Mutating an antibody Fv against a Planctomycetia mobile element protein

The antibody covers a largely helical surface of a mobile element protein from Planctomycetia, where charged side chains surround exposed aromatic ones. All structures and binding effects described here are computed, not measured.

Target: MTAAAFYKLVLALWGEEWRPELRKLLEAHGHSYSRQSVWNWKAGKSPVPDPVAFILEAERKRRKEVSQSPDSTHQPRKEAP

Starting antibody: VH: QVQLQQPGTDLVKPGASVKLSCKASGYKFTDYDMHWVKQRPGQGLEWIGNIDPYNGETNQNEKFKNKATLTVDKSSSTAYMHLSSLTSEDSAVYYCAIEKNDFLYWGQGTTLTVSS VL: DIVMTQSQKFMSTSVGDRVSVTCKASQNVGSFLAWYQQKPGQSPKALIYSASKRQSGVPDRFTGSGSGTDFTLTISDVQSEDLTEYFCEQRYDPEFTFGGGTKLEIK

The two are predicted to dock like this:
């Protein structure tokens, strides 16, 4: 995950509140990163760790599925067996 | 909305110490780093450092490592900067600020005057 | 340290004019640059972030451009309230640094 992709994704997930929300999400998955580390990912000074990238992509997918499911007259797609 | 309240002025003597305060409201205090910035006429703006209010971790400009000590009190949502061994070079406006969305939300600043 | 240079400390302009304030970084900062306005006796107020994105509530006459090392804040149709000071700030390095400022004055 590139720095640009990381930043675009966290803004899409949480808007201006992305920093505290990211911390909360990562802690829920057993990860604790300093604010300096997160800064370095955004700035491209350090690579986004693979666990962080995985957790973020999983959250994006989860939100997309939730946003598409509530209307009883709407069937956006079926889950593959 | 972010609000950062700082005392307007403080007058101190050379060689003394001072503890500047920044009381935060309108957001969750532990969610964002608190930054401190010095502004002198003709010298511009200088970043002093930051503190993570959640765990007390700090990053500081090397220039200020022996001058400024950053702390927080979570229970009162207040950040502090302790300035030691004051000289006339320390006379400035000192801002606290929080970082959201790639820019700073600034307090009103404290004008510190170090005068004999 | 990343040095931010605003080469003109003062610029003379008139209400209704178009003026451009420049900022140069000593190294590539990508688009990690903010512009602030500071009126006398007040704290800085954000105008532009990420080099070109306008902060909410900032009039359309303020535009930011550039990337890397060369950045410009352009004010079209200058208003009397715009005759004040402007600073750039790099946010690429966690140790933030600021330009020396540019004061816009009435011609």
């Amino acid at each position: 995950m590139t720095a640009a992709a990381f930043y675009k994704l966290v803004l899409a997930l949480w808007g201006e509140e992305w920093r505290p929300e990211l911390r909360k999400l990562l802690e829920a998955h057993g990860h604790s990163y300093s604010r300096q580390s997160v800064w370095n990912w955004k700035a491209g000074k350090s690579p986004v760790p693979d666990p962080v990238a995985f957790i973020l992509e999983a959250e994006r997918k989860r939100r997309k599925e939730v946003s598409q499911s509530p209307d009883s007259t709407h069937q956006p797609r079926k889950e593959a067996p | 909305q972010v609000q950062l309240q700082q005392p307007g002025t403080d007058l101190v003597k050379p060689g003394a110490s001072v503890k500047l305060s920044c009381k935060a409201s309108g957001y969750k205090f532990t969610d964002y780093d608190m930054h401190w910035v010095k502004q002198r006429p003709g010298q511009g703006l200088e970043w002093i450092g930051n503190i993570d209010p959640y765990n007390g971790e700090t990053n500081q400009n090397e220039k200020f490592k022996n001058k400024a000590t950053l702390t927080v009190d979570k229970s009162s949502s207040t950040a502090y900067m302790h300035l030691s061994s004051l000289t006339s070079e320390d006379s400035a406006v000192y801002y606290c600020a929080i970082e959201k969305n790639d820019f700073l939300y600034w307090g009103q600043g404290t004008t510190l005057t170090v005068s004999s | 340290d990343i040095v931010m240079t605003q080469s003109q400390k003062f610029m003379s302009t008139s209400v209704g004019d178009r003026v451009s304030v420049t900022c140069k970084a000593s190294q590539n900062v990508g688009s990690f640059l903010a512009w602030y306005q500071q009126k006398p006796g007040q704290s800085p107020k954000a105008l532009i972030y990420s080099a070109s994105k306008r902060q909410s509530g900032v009039p359309d006459r303020f535009t930011g451009s550039g990337s890397g090392t060369d950045f410009t804040l352009t004010i079209s149709d200058v208003q009397s309230e715009d005759l004040t000071e402007y600073f750039c700030e790099q946010r690429y390095d966690p140790e933030f640094t600021f330009g020396g400022g540019t004061k816009l004055e009435i011609k």

Numbering runs sequentially along each chain. Initially, the heavy chain meets target Tyr7, Glu16, Glu17, Arg19, Pro20, Arg23, Arg35 and Lys42, while the light chain covers Gln36, Trp39, Lys42, Ala43 and Lys45. Each trial is compared with the current lead, the best design so far.

Trial 1. Heavy-chain Asp31Phe + Glu99Ile + Tyr105Asn is predicted to weaken binding greatly. In the starting design, Asp31 lies against target Pro20, Glu99 pairs with target Arg19, and Tyr105 grazes target Glu16. The variant has no reliable placement, but trading two acids for hydrophobic residues plausibly suits this arginine-rich patch poorly.

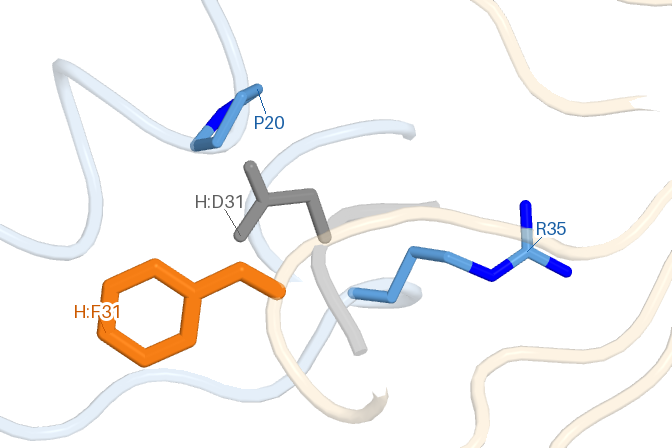
Heavy-chain Asp31Phe by target Pro20 and Arg35, with old side chains gray, new ones orange and target residues blue. The close-ups each come from a single predicted structure, whose polar contacts are dashed; the text goes by what most predictions agree on, which may be fewer bonds.

Trial 2. With heavy-chain Asn55Trp + light-chain Phe32Tyr + Phe96Tyr, predicted binding is reduced. Asn55 only brushes target Arg23, while Phe32 rests on target Lys42 and Ala43, and Phe96 on target Trp39. The added bulk and hydroxyls may fit badly, though the binding geometry is too uncertain to tell.

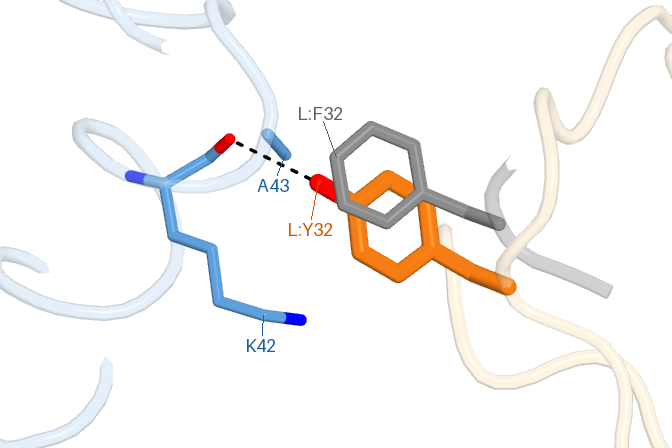
Light-chain Phe32Tyr with target Lys42 and Ala43.

Trial 3. Heavy-chain Asp52Tyr + light-chain Asp93Glu gives a poorer predicted binder. Tyrosine cannot reproduce Asp52's salt bridges to target Arg23 and Arg35, and glutamate lengthens the acid paired with target Lys45. No dependable complex emerges to show which matters.

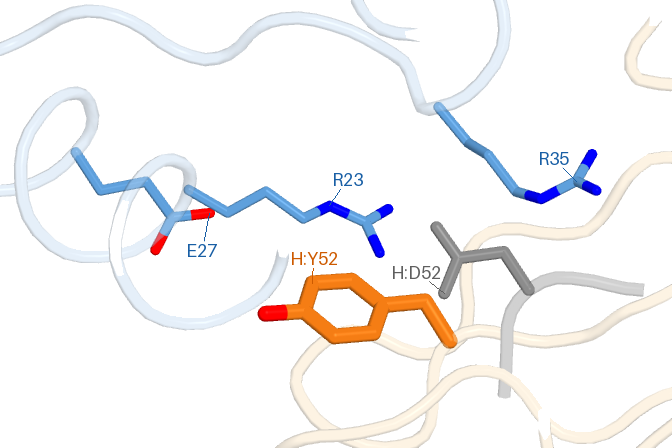
Heavy-chain Asp52Tyr with target Arg23, Glu27 and Arg35.

Trial 4. Heavy-chain Tyr54Lys + Thr58Val is expected to enhance affinity and becomes the current lead. Like the tyrosine, Lys54 lies against target Arg23, but it adds a salt bridge to target Glu27, which may outweigh repulsion from the arginine. Neither residue at position 58 makes lasting target contact.

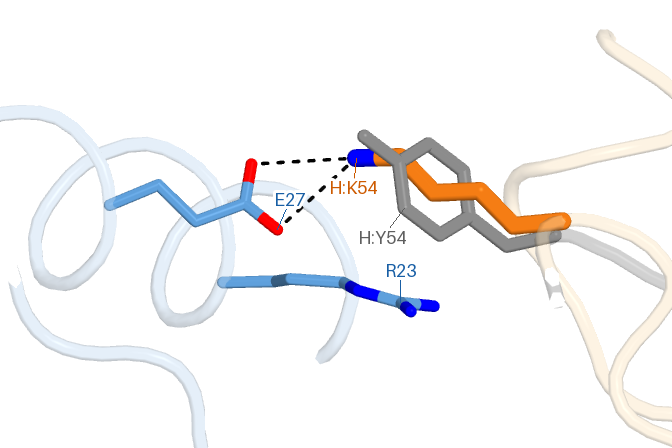
Heavy-chain Tyr54Lys with target Arg23 and Glu27.

Trial 5. For light-chain Arg91Lys + Tyr92Asp, predicted affinity is much lower. In the current lead, Arg91 leans on target Trp39, while Tyr92 hydrogen-bonds to it through the backbone and covers target Ala43 and Lys45. The variant's position is unresolved, but both replacements offer less flat surface for packing.

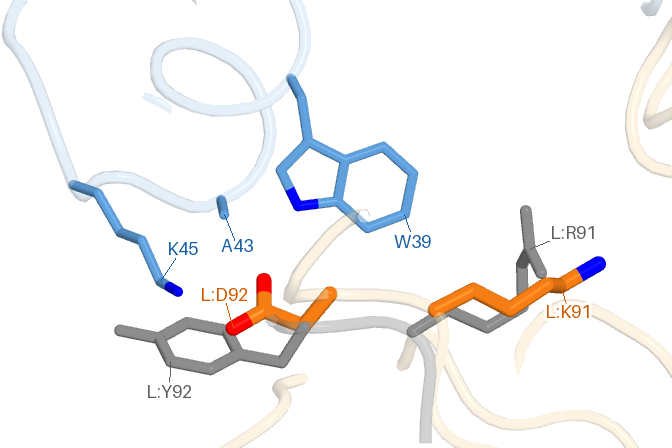
Light-chain Arg91Lys + Tyr92Asp, overlaid on the earlier pose, with target Trp39, Ala43 and Lys45.

Trial 6. Heavy-chain Asp33Ile + Lys54Ser + Lys100Tyr is expected to reduce affinity sharply. The original residues form salt bridges to target Arg35, Glu27 and the Glu16/Glu17 pair, respectively. All three replacements are neutral, which may explain why no convincing arrangement is found.

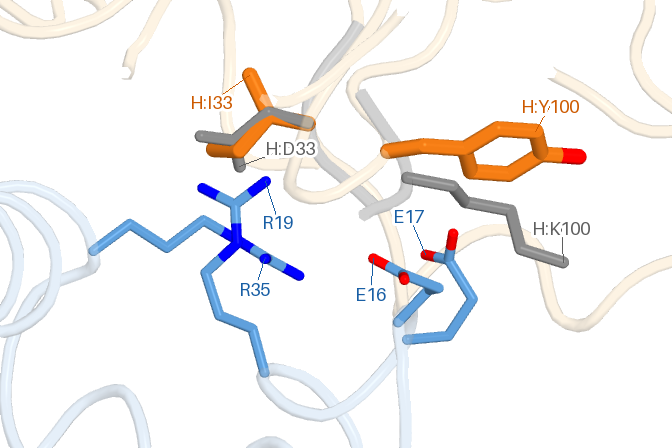
Heavy-chain Asp33Ile + Lys100Tyr with target Glu16, Glu17, Arg19 and Arg35.

Trial 7. Heavy-chain Asp33Glu + Glu99Gly + light-chain Phe96Met makes a far poorer predicted binder. It lengthens the acid facing target Arg35, removes the one bridging target Arg19 and Lys42, and takes an aromatic ring off target Trp39. With the complex poorly defined, any of these could be responsible.

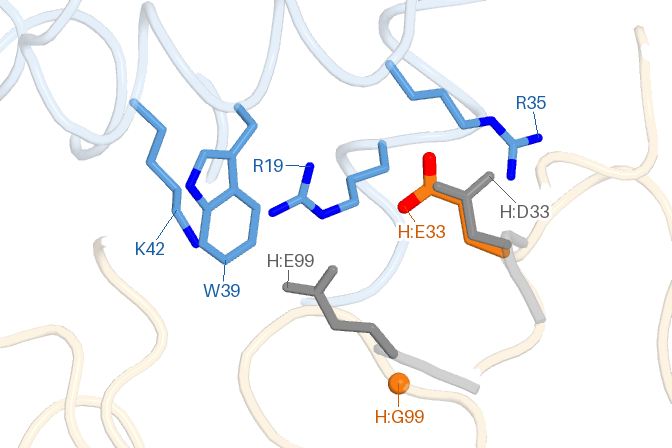
Heavy-chain Asp33Glu + Glu99Gly, overlaid on the earlier pose, with target Arg19, Arg35, Trp39 and Lys42.

Trial 8. After light-chain Arg91Trp + Asp93Glu, predicted binding is greatly reduced. A rigid indole may not fit where Arg91 meets target Trp39, and the longer acid may pair less well with target Lys45. There is no trustworthy geometry to check either idea against.

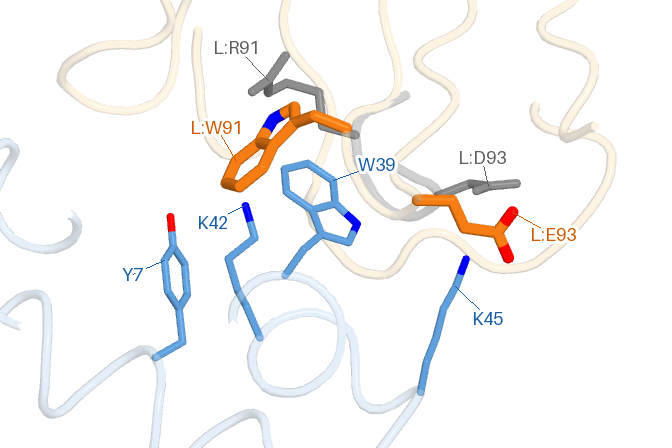
Light-chain Arg91Trp + Asp93Glu, overlaid on the earlier pose, with target Tyr7, Trp39, Lys42 and Lys45.

Trial 9. Heavy-chain Asp52Tyr + Asn101Ser is predicted to strengthen binding, and both mutations are kept. Asn101 simply rested on target Glu16. As the antibody shifts, the smaller Ser101 hydrogen-bonds to the backbone of target Glu16, Trp18 and Arg19. Tyr52 lies against target Arg23, whose salt bridge passes to heavy-chain Asp33 as that residue leaves target Arg35. Since Asp52Tyr also appeared in trial 3, the serine is the likelier source of the gain.

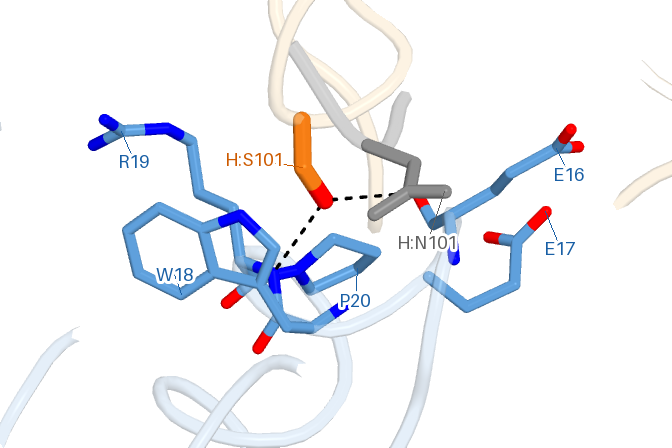
Heavy-chain Asn101Ser, with the old binder overlaid on the new pose, beside target Glu16, Glu17, Trp18, Arg19 and Pro20.

Trial 10. With heavy-chain Val58Thr + light-chain Gly30Gln, predicted affinity is higher, giving a new current lead. Position 58 still has no steady partner, but Gln30 reaches the backbone of target Ala43 with a hydrogen bond that glycine lacked. This may offset losses elsewhere, including contacts from light-chain Arg91 and Tyr92 to target Trp39.

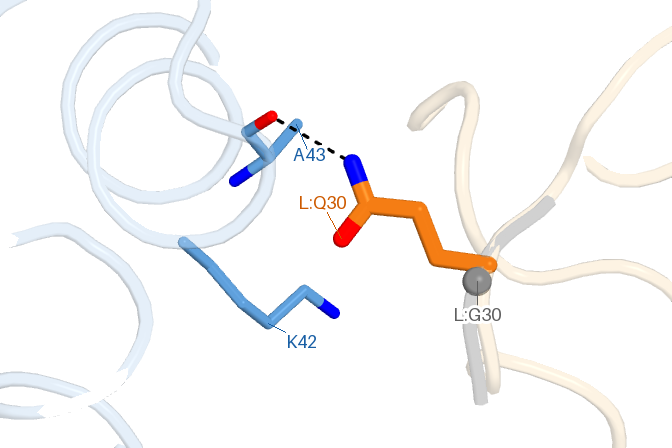
Light-chain Gly30Gln with target Lys42 and Ala43.

Trial 11. Heavy-chain Asp33Gly + light-chain Ser50Thr is predicted to weaken binding severely. In the current lead, Asp33 pairs with target Arg19, Arg23 and Arg35, and Ser50 hydrogen-bonds to target Tyr7. The variant cannot be placed with confidence. Threonine keeps a hydroxyl, so the missing acid is the stronger suspect.

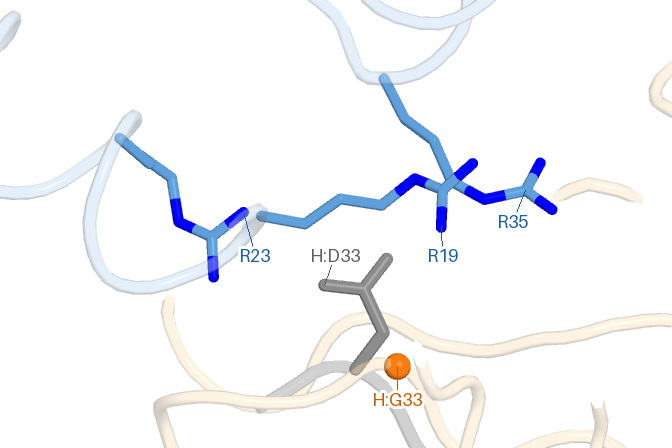
Heavy-chain Asp33Gly with target Arg19, Arg23 and Arg35.

Trial 12. Heavy-chain Tyr52Asp + Phe103Tyr is expected to reduce affinity. Asp52 regains its salt bridge to target Arg23, and Tyr103 adds a hydrogen bond to target Glu16, which the phenylalanine already touched. However, heavy-chain Asp33 loses target Arg23, heavy-chain Glu99 loses target Arg35, and heavy-chain Lys54 comes near the like-charged Arg23. These rearrangements may cancel the local gains.

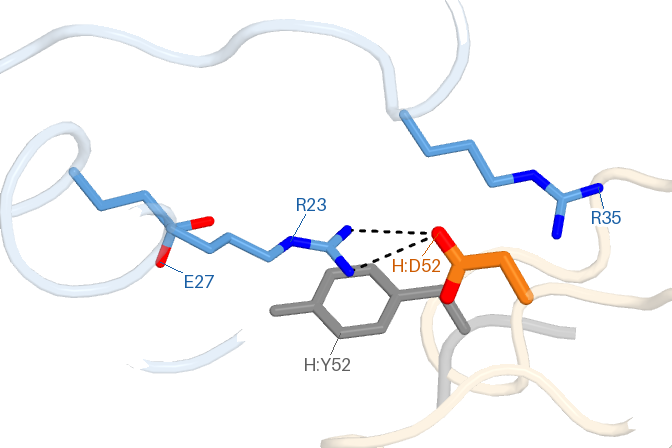
Heavy-chain Tyr52Asp with target Arg23, Glu27 and Arg35.

Trial 13. For heavy-chain Tyr52Asp + Glu99Asp + light-chain Phe96Leu, predicted binding is improved, and all three carry forward. Asp52 again pairs with target Arg23, and heavy-chain Asn50 gains a hydrogen bond to target Arg35. Position 99 gives up salt bridges to target Arg19 and Arg35, and both Asp99 and Leu96 merely skim target Trp39. The contacts do not readily explain the gain, but comparison with trial 12 suggests that Tyr52Asp's companions matter.

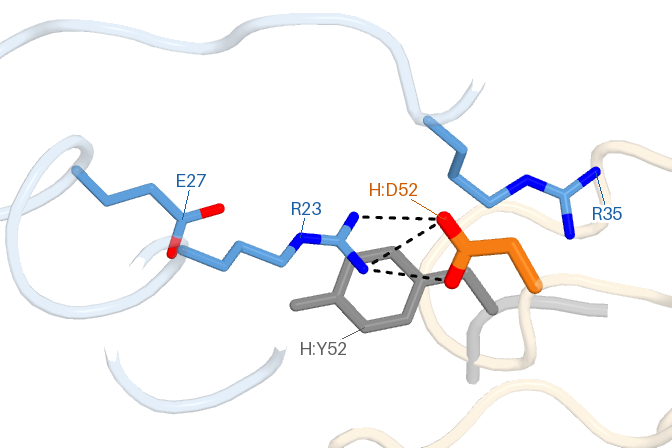
Heavy-chain Tyr52Asp beside target Arg23, Glu27 and Arg35.

Trial 14. With heavy-chain Tyr32Glu + Ser101Ala, predicted affinity is far lower. Glu32 pairs with target Arg19 but abandons the tyrosine's contacts with target Glu17 and Pro20. Ala101 still lies against target Trp18 and Arg19, yet has no hydroxyl to bond to their backbone. One new salt bridge at position 32 apparently cannot repay these losses.

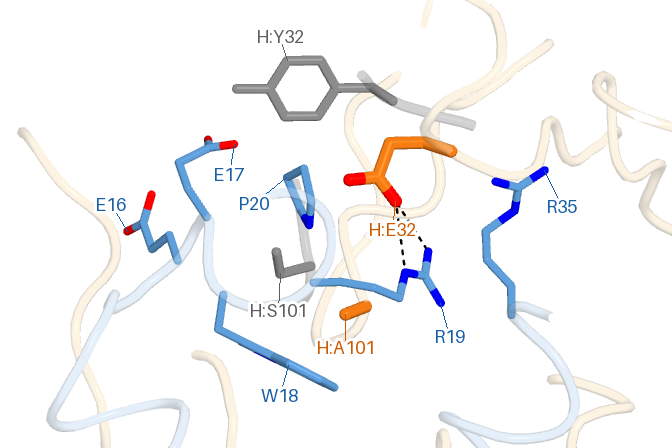
Heavy-chain Tyr32Glu + Ser101Ala with target Glu16, Glu17, Trp18, Arg19, Pro20 and Arg35.

Trial 15. Heavy-chain Asp33Asn + Asp102Tyr yields a much poorer predicted binder. Asparagine lacks the charge that pairs Asp33 with target Arg35, and tyrosine may be too large where Asp102 hydrogen-bonds to target Tyr7 and Trp18. How the variant would sit remains unclear.

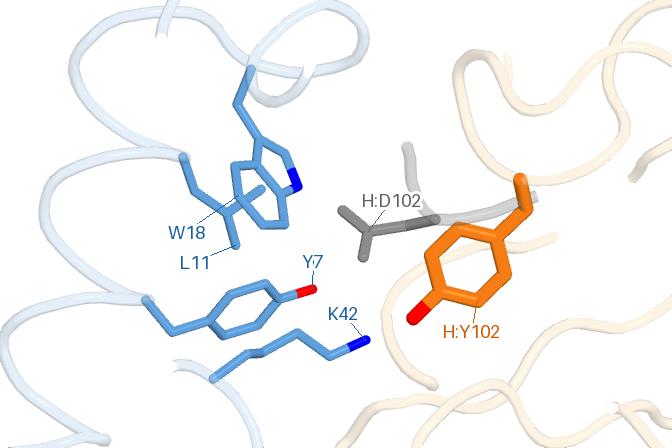
Heavy-chain Asp102Tyr, overlaid on the earlier pose, with target Tyr7, Leu11, Trp18 and Lys42.

Trial 16. Heavy-chain Lys54Tyr + Ser101Asn + Asp102Glu is predicted to weaken binding substantially. Tyr54 replaces the salt bridge to target Glu27 with a hydrogen bond, and Asn101 contacts target Glu16 without the serine's backbone network. Glu102 gains salt bridges to target Arg19 and Lys42 but loses its bond to target Trp18. A close fit seems to count for more here than extra charge pairs.

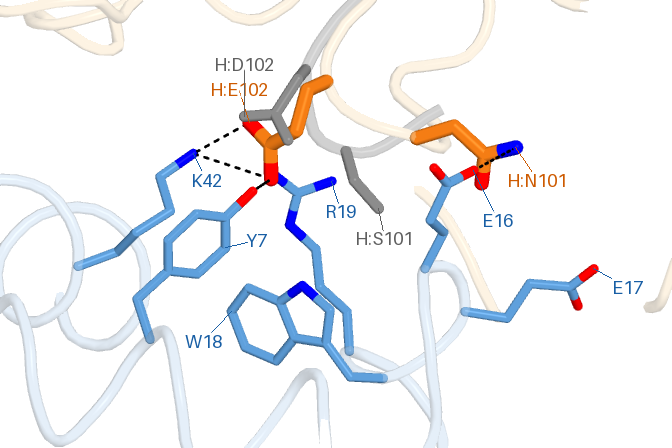
Heavy-chain Ser101Asn + Asp102Glu, with the old binder overlaid on the new pose, beside target Tyr7, Glu16, Glu17, Trp18, Arg19 and Lys42.

The best design comes from trial 13. It carries heavy-chain Tyr54Lys + Glu99Asp + Asn101Ser and light-chain Gly30Gln + Phe96Leu, and is a far better predicted binder than the start, with a confidently modelled interface.

Final antibody: VH: QVQLQQPGTDLVKPGASVKLSCKASGYKFTDYDMHWVKQRPGQGLEWIGNIDPKNGETNQNEKFKNKATLTVDKSSSTAYMHLSSLTSEDSAVYYCAIDKSDFLYWGQGTTLTVSS VL: DIVMTQSQKFMSTSVGDRVSVTCKASQNVQSFLAWYQQKPGQSPKALIYSASKRQSGVPDRFTGSGSGTDFTLTISDVQSEDLTEYFCEQRYDPELTFGGGTKLEIK

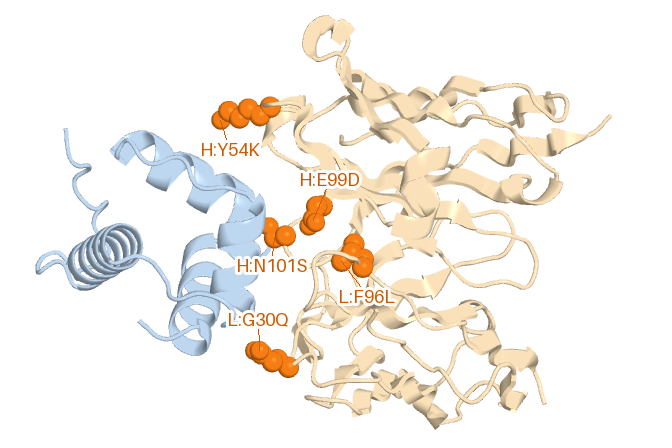
The final complex, with the target pale blue, the binder pale orange and side chains that differ from the start as orange spheres.

No mutation was tested alone, so individual preferences are inferences. On the heavy chain, the predictions favor Asp33 facing target Arg35, a lysine at 54 reaching target Glu27, and Tyr32 against target Glu17 and Pro20. Position 52 accommodates aspartate or tyrosine beside target Arg23, depending on context. Lys100 complements target Glu17, while short polar residues suit the next two positions: Ser101 for the target backbone at Glu16, Trp18 and Arg19, and Asp102 for target Tyr7 and Trp18.

On the light chain, they favor a hydrogen-bonding glutamine at 30 and broad side chains at Phe32, Arg91 and Tyr92 around target Trp39, Lys42, Ala43 and Lys45. They argue against replacing heavy-chain Asp33 or light-chain Arg91, enlarging heavy-chain Ser101 or Asp102, and buying new salt bridges at the cost of close packing and backbone hydrogen bonds.